# Substitutions in a minibinder against a uracil-DNA glycosylase-like protein

The target was a uracil-DNA glycosylase-like domain-containing protein from Alphaproteobacteria.

Target sequence: MPPLPDQPRAMRDPAVETGRRAALDQPHIAPLTEFVHSLRARDYNEYPFFEPADGGAEASILFVLEKPGPMTVAKGRGFREGSGFISRDNDDSTAEASYRLYREGGVDRRQSVLWNVIPGWNGTIKVTASKLKAGVDDLERLIALLPRLQSIVLVGKRAARAKPRLEGLGRFSIFQSAHPSGQVRAINPHPLG

Starting binder sequence: MKKLTEKEVKELQKEAEELGKKHGVSPNEIDFFIQTKLALGKNKFEYDKEEVAKTFKRIAESR

Predicted structure:
């Protein structure tokens, strides 16, 4: 099995991205790659692939983030094209900070998988209730592909909206976390917060 | 998965928040660190302030 580089911002190197793409059919990730293909066949949204260096279908822990980051989508915007993967190795400051938090938190990446509650990118940052509801429907389908799943961490307020639906599925523990890149104000003098 | 008691979780959170504040780690990053530990099934409070402080210091320095 070829080693996949595992370091902050590894996706900055095009050869690393090529190696990830070549790994999309490995047994642990292939069911999730097929899941992404099913989403791509449904509409014109850009859906990133799951990271082959992570646990894939063998994961016991799922981290649900909010939406694709700037280096997740493959279609170029601004100055750089994204990797096309939901990866803690992406070349952006948010991914790099998260990489360290996963590692220092003791997460073995082979036991974990990352996803977004709003999984597709369609050219806008606007999040609607219908997009969130559709994203939770997709998340339920993803969870059916994770037979070893024991824990779900919902990261950020948008992801936390999935909690009632996920509690209804049972069989795993659900945790809620603030988004580590989000700003938290101490006591705020603004009347409306 | 074995879980910490509510008291143990509150003690972990309070202690981690105090150490994180001392070393410049944001409340959001502290919360993420704690919830990740809980999700991993690290459901026993293992006290080692020096190791927690080293972890938070590395996180703050990575920025």
């Amino acid at each position: 099995m070829p080693p996949l580089p595992d370091q902050p911002r590894a996706m900055r190197d095009p050869a690393v991205e090529t190696g990830r793409r070549a790994a999309l059919d490995q047994p642990h990730i292939a069911p999730l790659t097929e899941f992404v293909h099913s989403l791509r066949a449904r509409d014109y949204n850009e859906y990133p692939f799951f990271e082959p260096a992570d646990g894939g279908a063998e994961a016991s822990i799922l981290f649900v983030l909010e939406k694709p980051g700037p280096m997740t989508v493959a279609k170029g915007r601004g100055f750089r094209e994204g990797s096309g993967f939901i990866s803690r190795d992406n070349d952006d400051s948010t991914a790099e900070a998260s990489y360290r938090l996963y590692r220092e938190g003791g997460v073995d990446r082979r036991q974990s998988v990352l996803w977004n509650v709003i999984p597709g990118w369609n050219g806008t940052i606007k999040v609607t209730a219908s997009k969130l509801k559709a994203g939770v429907d997709d998340l339920e389908r993803l969870i059916a592909l994770l037979p070893r799943l024991q824990s779900i961490v919902l990261v950020g307020k948008r992801a936390a909206r999935a909690k009632p639906r996920l509690e209804g599925l049972g069989r795993f523990s659900i945790f809620q976390s603030a988004h580590p890149s989000g700003q938290v104000r101490a006591i705020n003098p603004h009347p409306l917060g | 998965m074995k879980k910490l008691t509510e008291k143990e979780v509150k003690e972990l959170q309070k202690e981690a928040e105090e150490l994180g504040k001392k070393h410049g780690v944001s409340p959001n990053e502290i919360d993420f660190f704690i919830q990740t530990k809980l999700a991993l099934g690290k459901n026993k409070f293992e006290y080692d302030k020096e190791e927690v402080a080293k972890t938070f210091k590395r996180i703050a320095e990575s920025r």

All structures and binding changes were computational predictions rather than measurements.

## 1. P27K+T36R+L40G

In binder helix 2, Pro27 touched target Val184, Thr36 touched target Phe63, and Leu40 lay against target Ile61, Gly106 and Val107. Introducing P27K+T36R+L40G greatly decreased predicted affinity relative to the starting baseline. The candidate could not be placed reliably, perhaps because it put charges against nonpolar surfaces and removed the leucine side chain.

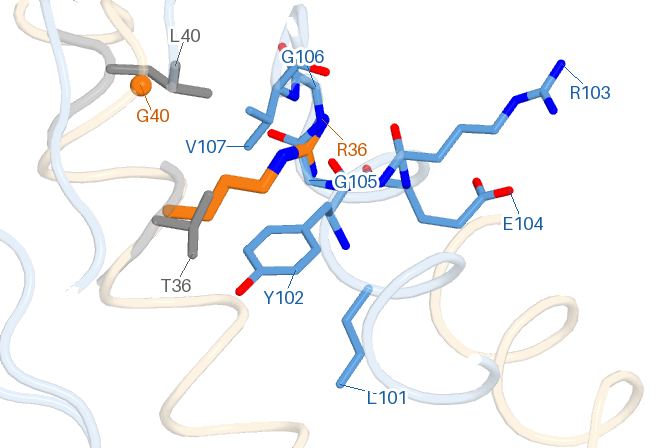
T36R and L40G on the baseline pose near target Leu101 to Val107, with old side chains gray, new ones orange and target residues blue. These views use one predicted model apiece and draw its polar contacts as dashes; only those that persist from model to model count as bonds in the text.

## 2. F32P+F33L+A39I

Binder Phe32 sat among target Phe63, Leu101, Tyr102, Val155 and Pro180. Phe33 touched target Gly105, while Ala39 met target Phe175 and hydrogen-bonded through its backbone to target Ser151. This candidate was expected to bind far less tightly than the baseline. No dependable complex emerged; proline probably both vacated the hydrophobic pocket and distorted helix 2.

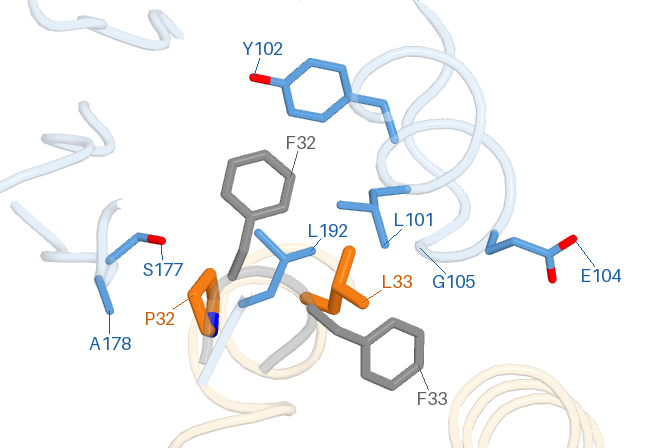
F32P and F33L beside target Leu101, Tyr102 and Gly105.

## 3. K3I+E29L+F32Y

Alongside the Phe32 substitution, this candidate replaced loop residue Lys3, which grazed target Ser173, and Glu29, which touched target Leu101 and Pro180. Predicted binding was essentially unchanged, and the baseline was kept. In a shifted pose, Leu29 met target Ala97 and Leu101, while Tyr32 retained only part of the pocket. Binder Phe33 and Thr36 picked up target Leu101 and Tyr102, respectively, possibly compensating.

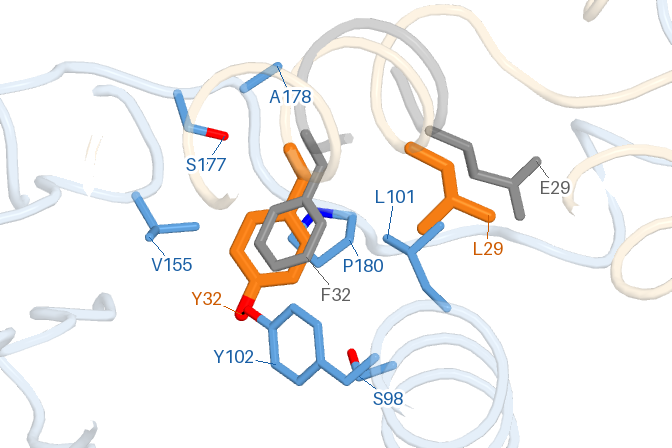
F32Y and E29L near target Leu101, Val155 and Pro180.

## 4. F33Y+L40F+S62K

Binder Phe33 bordered target Gly105, Leu40 covered the patch around target Val107, and Ser62 in helix 3 touched target Arg100. Introducing these substitutions increased predicted affinity, making this candidate the baseline. Tyr33 additionally reached target Glu104, Phe40 kept target Ile61 and Val107, and Lys62 stayed against target Arg100. Broader packing may have helped, although no substitution was isolated.

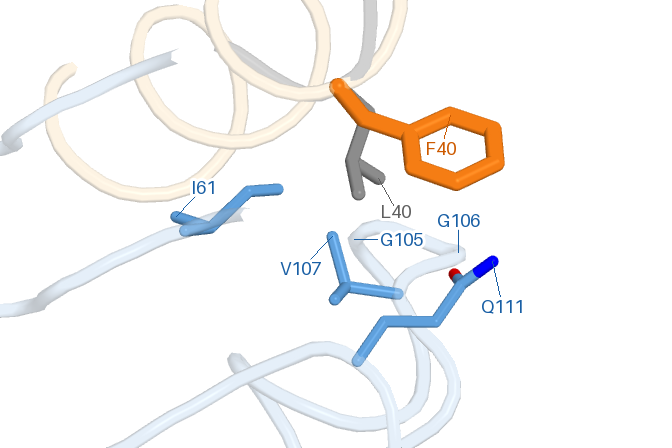
L40F beside target Ile61, Gly106 and Val107.

## 5. F32Y+Y47L+I59E

Binder Phe32 filled the pocket, Tyr47 lay in a loop without lasting target contact, and Ile59 touched target Leu101 and Glu104. The candidate was modelled to bind far less tightly. The binder shifted, and Tyr32 hydrogen-bonded to target Ser98. Since tyrosine had been tolerated in candidate 3, repulsion between binder Glu59 and target Glu104 seemed the likelier cause.

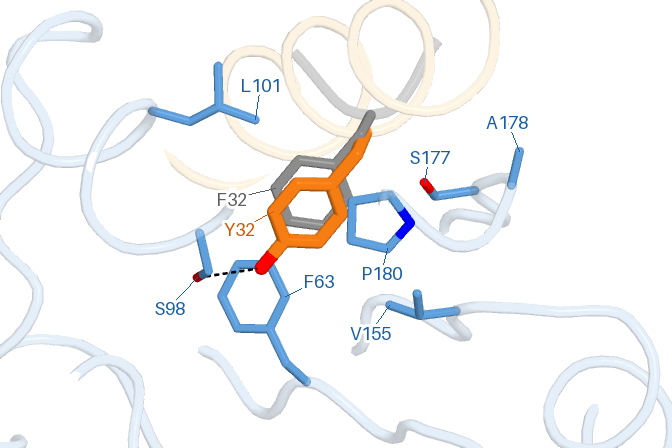
F32Y among target Phe63, Ser98 and Leu101.

## 6. L38K+K42E+Y47L

Binder Leu38 rested on target Phe175, loop residue Lys42 hydrogen-bonded to target Gln150, and Tyr47 had no steady partner. The computed change in binding was a decrease. The pose moved and Glu42 lost the hydrogen bond. Lys38 still met target Phe175, but may have suited that ring less well than nonpolar leucine.

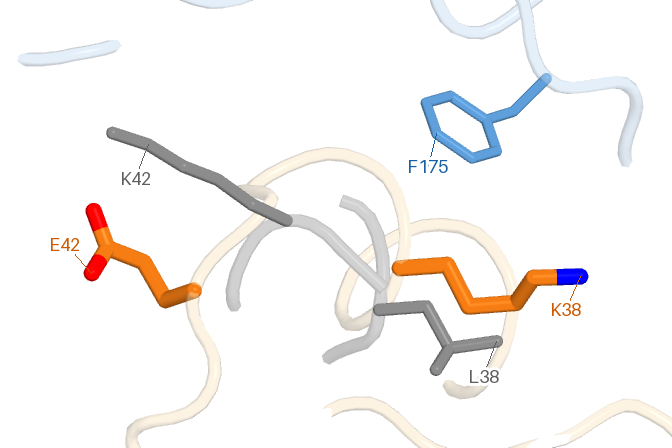
K42E and L38K with target Phe175, the old binder overlaid on the new pose.

## 7. P27M+K37A+R58Y

Binder Pro27 now lacked a steady contact, Lys37 touched target Gly105, and Arg58 formed a salt bridge with target Glu104. Introducing these substitutions lowered predicted affinity. Tyr58 hydrogen-bonded to target Arg100 instead, and the shifted pose brought binder Glu51 near target Glu104. Exchanging charge attraction for repulsion plausibly contributed.

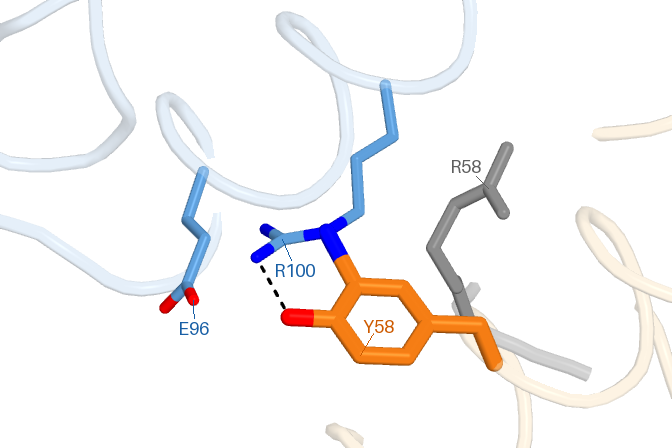
R58Y near target Glu96 and Arg100, the old binder overlaid on the new pose.

## 8. K21R+F32N+F40L

Binder Lys21 in helix 1 made no lasting contact, whereas Phe32 occupied the pocket and Phe40 touched target Ile61 and Val107. This candidate was predicted to bind much more weakly. Its placement was uncertain, probably because small, polar asparagine could not replace a ring in hydrophobic surroundings.

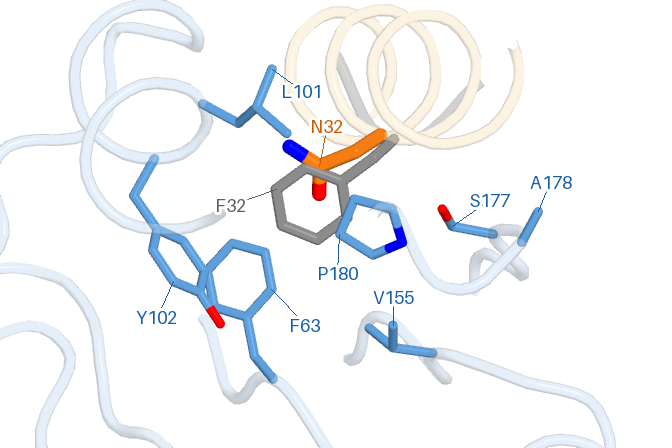
F32N on the baseline pose among target Phe63, Tyr102 and Val155.

## 9. E29L+D31E+K37Q

Binder Glu29 touched target Leu101, Asp31 hydrogen-bonded to the backbone of target Ala178, and Lys37 met target Gly105. The predicted effect on binding was a large decrease. In the altered pose, Leu29 added target Pro180 and Gln37 bonded to the target Gly105 backbone, but Glu31 lost its hydrogen bond. Glutamate may have been too long for that site.

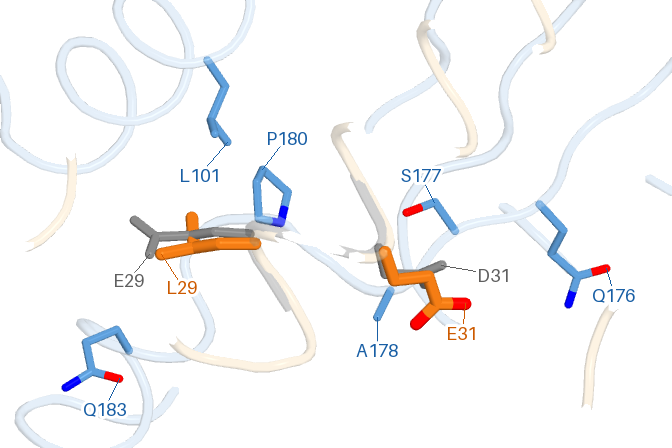
E29L and D31E near target Leu101, Ala178 and Pro180.

## 10. T36S+A39K+R58V

Binder Thr36 touched target Phe63 and Gly105, Ala39 adjoined target Ser151 and Phe175, and Arg58 paired with target Glu104. Introducing these substitutions sharply reduced predicted affinity. No reliable arrangement was found. Lysine may have crowded the alanine site, and valine could not form the salt bridge.

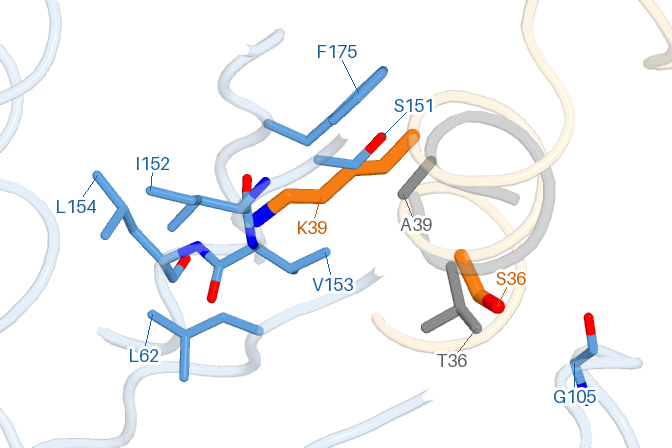
A39K and T36S on the baseline pose near target Gly105, Ser151 and Phe175.

## 11. E29W+Y33T+T55H

Binder Glu29 touched target Leu101, Tyr33 met target Glu104 and Gly105, and Thr55 in helix 3 also met Glu104. The candidate was expected to bind less tightly. All three new residues contacted target Leu101, and Trp29 reached as far as target Val184. The binder shifted and its Phe32 lost a backbone hydrogen bond to target Ser177, suggesting that the new contacts displaced more useful ones.

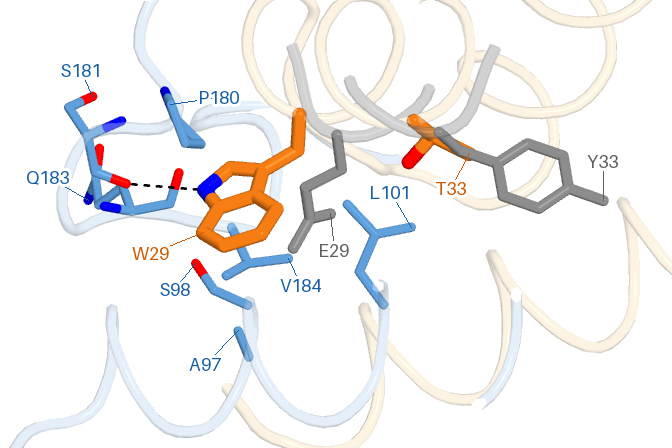
E29W and Y33T near target Ala97, Leu101 and Val184.

## 12. S26N+L38K+F45K

In the binder loops, Ser26 brushed target Pro180 and Phe45 had no steady partner; helical Leu38 lay on target Phe175. The modelled change in binding was a decrease. Asn26 made only glancing contacts and Lys38 kept its partner, so the contacts did not explain the loss.

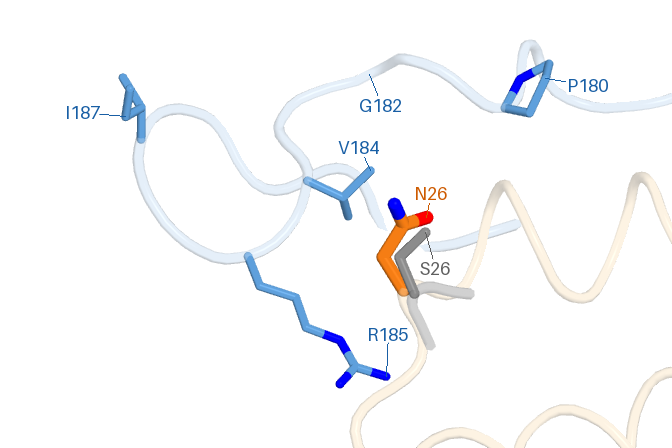
S26N near target Pro180, Gly182 and Val184.

## 13. Q35H+A39Y+K62Y

Binder Gln35 lay along target Gln176 and Ser177, Ala39 against target Phe175, and Lys62 against target Arg100. Introducing three rings greatly decreased predicted affinity. The complex could not be modelled with confidence, possibly because Tyr39 lacked room against the target strands.

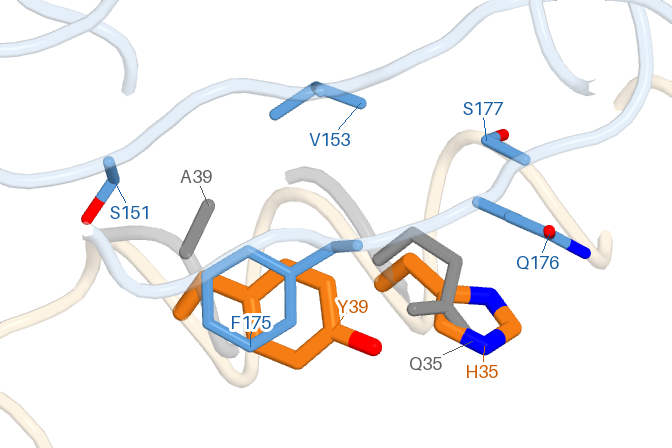
Q35H and A39Y beside target Ser151, Phe175 and Gln176.

## 14. D31S+F40L+K62N

Binder Asp31 bonded to the target Ala178 backbone, Phe40 touched target Ile61 and Val107, and Lys62 met target Arg100. This candidate was predicted to bind more tightly and became the baseline. Ser31 preserved the hydrogen bond, Leu40 regained target Gly106, and the Asn62 backbone bonded to target Arg100. Binder Lys37 also gained a bond to the target Gly105 backbone. Serine may have been cheaper to desolvate, and asparagine removed a positive charge beside arginine, but their contributions could not be separated.

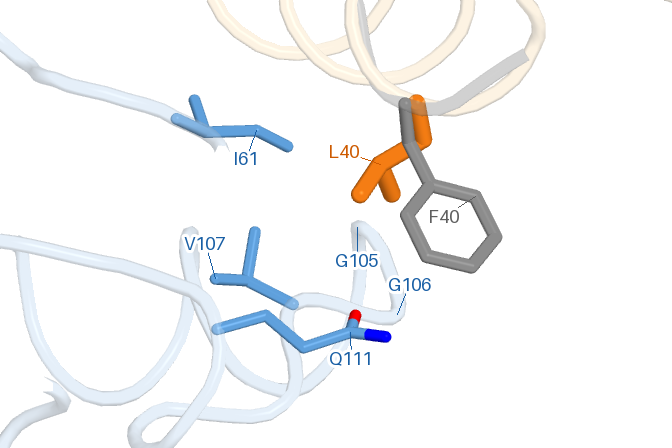
F40L beside target Ile61, Gly106 and Val107.

## 15. V25D+A39R+K42Q

Binder loop residue Val25 had no steady partner, Lys42 grazed target Gln150, and Ala39 adjoined target Ser151 and Phe175. The computed effect on binding was a large decrease. As with every larger residue tried at position 39, no trustworthy pose resulted, suggesting a steric limit.

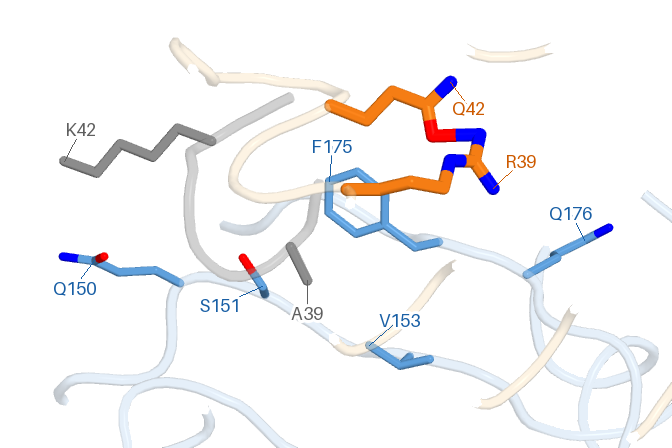
A39R and K42Q on the baseline pose near target Gln150, Ser151 and Phe175.

## 16. K37R+L38K+K42L

Binder Lys37 bonded to target Gly105, Leu38 touched target Phe175, and Lys42 skimmed target Gln150. Introducing these substitutions decreased predicted affinity. Arg37 kept the bond, but binder Ser31 and Asn43 lost packing against target Ala178 and Phe175, respectively. Placing charged Lys38 against the aromatic ring was again a plausible cost.

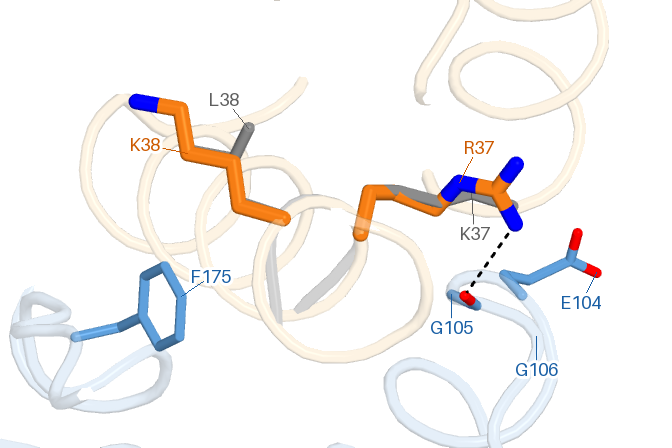
K37R and L38K near target Gly105 and Phe175.

## 17. G24W+S26W+R58Y

Binder loop residues Gly24 and Ser26 made little or no contact, while Arg58 paired with target Glu104. The candidate was expected to bind far less tightly. The tryptophans reached target Asn188 and His190 to Leu192, but the salt bridge disappeared and binder Asn28 lost packing against target Ala178 and Pro180. Peripheral gains apparently failed to offset these losses.

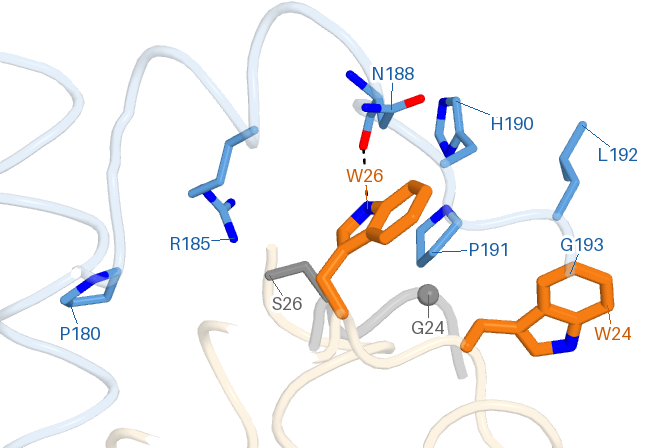
S26W and G24W near target Asn188, Pro191 and Leu192.

## The resulting design and its interface

Candidate 14 was the best overall. It differed from the start by D31S+F33Y+S62N, had a confidently modelled interface, and was predicted to bind far better.

Final binder sequence: MKKLTEKEVKELQKEAEELGKKHGVSPNEISFYIQTKLALGKNKFEYDKEEVAKTFKRIAENR

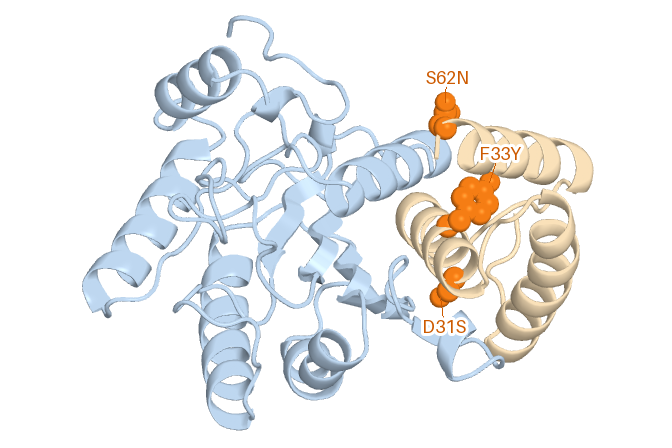
The final complex, with the target pale blue, the binder pale orange and side chains differing from the start as orange spheres.

Because substitutions came in groups, individual preferences remained inferences. The predictions favored an interface carried by binder helix 2, with an aromatic residue at 32 in the hydrophobic pocket, a small alanine at 39, and nonpolar side chains at 38 and 40 against target Phe175 and Val107, respectively. They also favored a short polar residue at 31 to bond with the target backbone, and accommodated tyrosine at 33. In helix 3, they favored Arg58 opposite target Glu104, nonpolar Ile59, and neutral Asn62 beside target Arg100.

The predictions disfavored proline or asparagine at binder position 32, bulk at 39, lysine at 38, glutamate at 31 or 59, and large peripheral residues that gained contacts at the expense of central ones.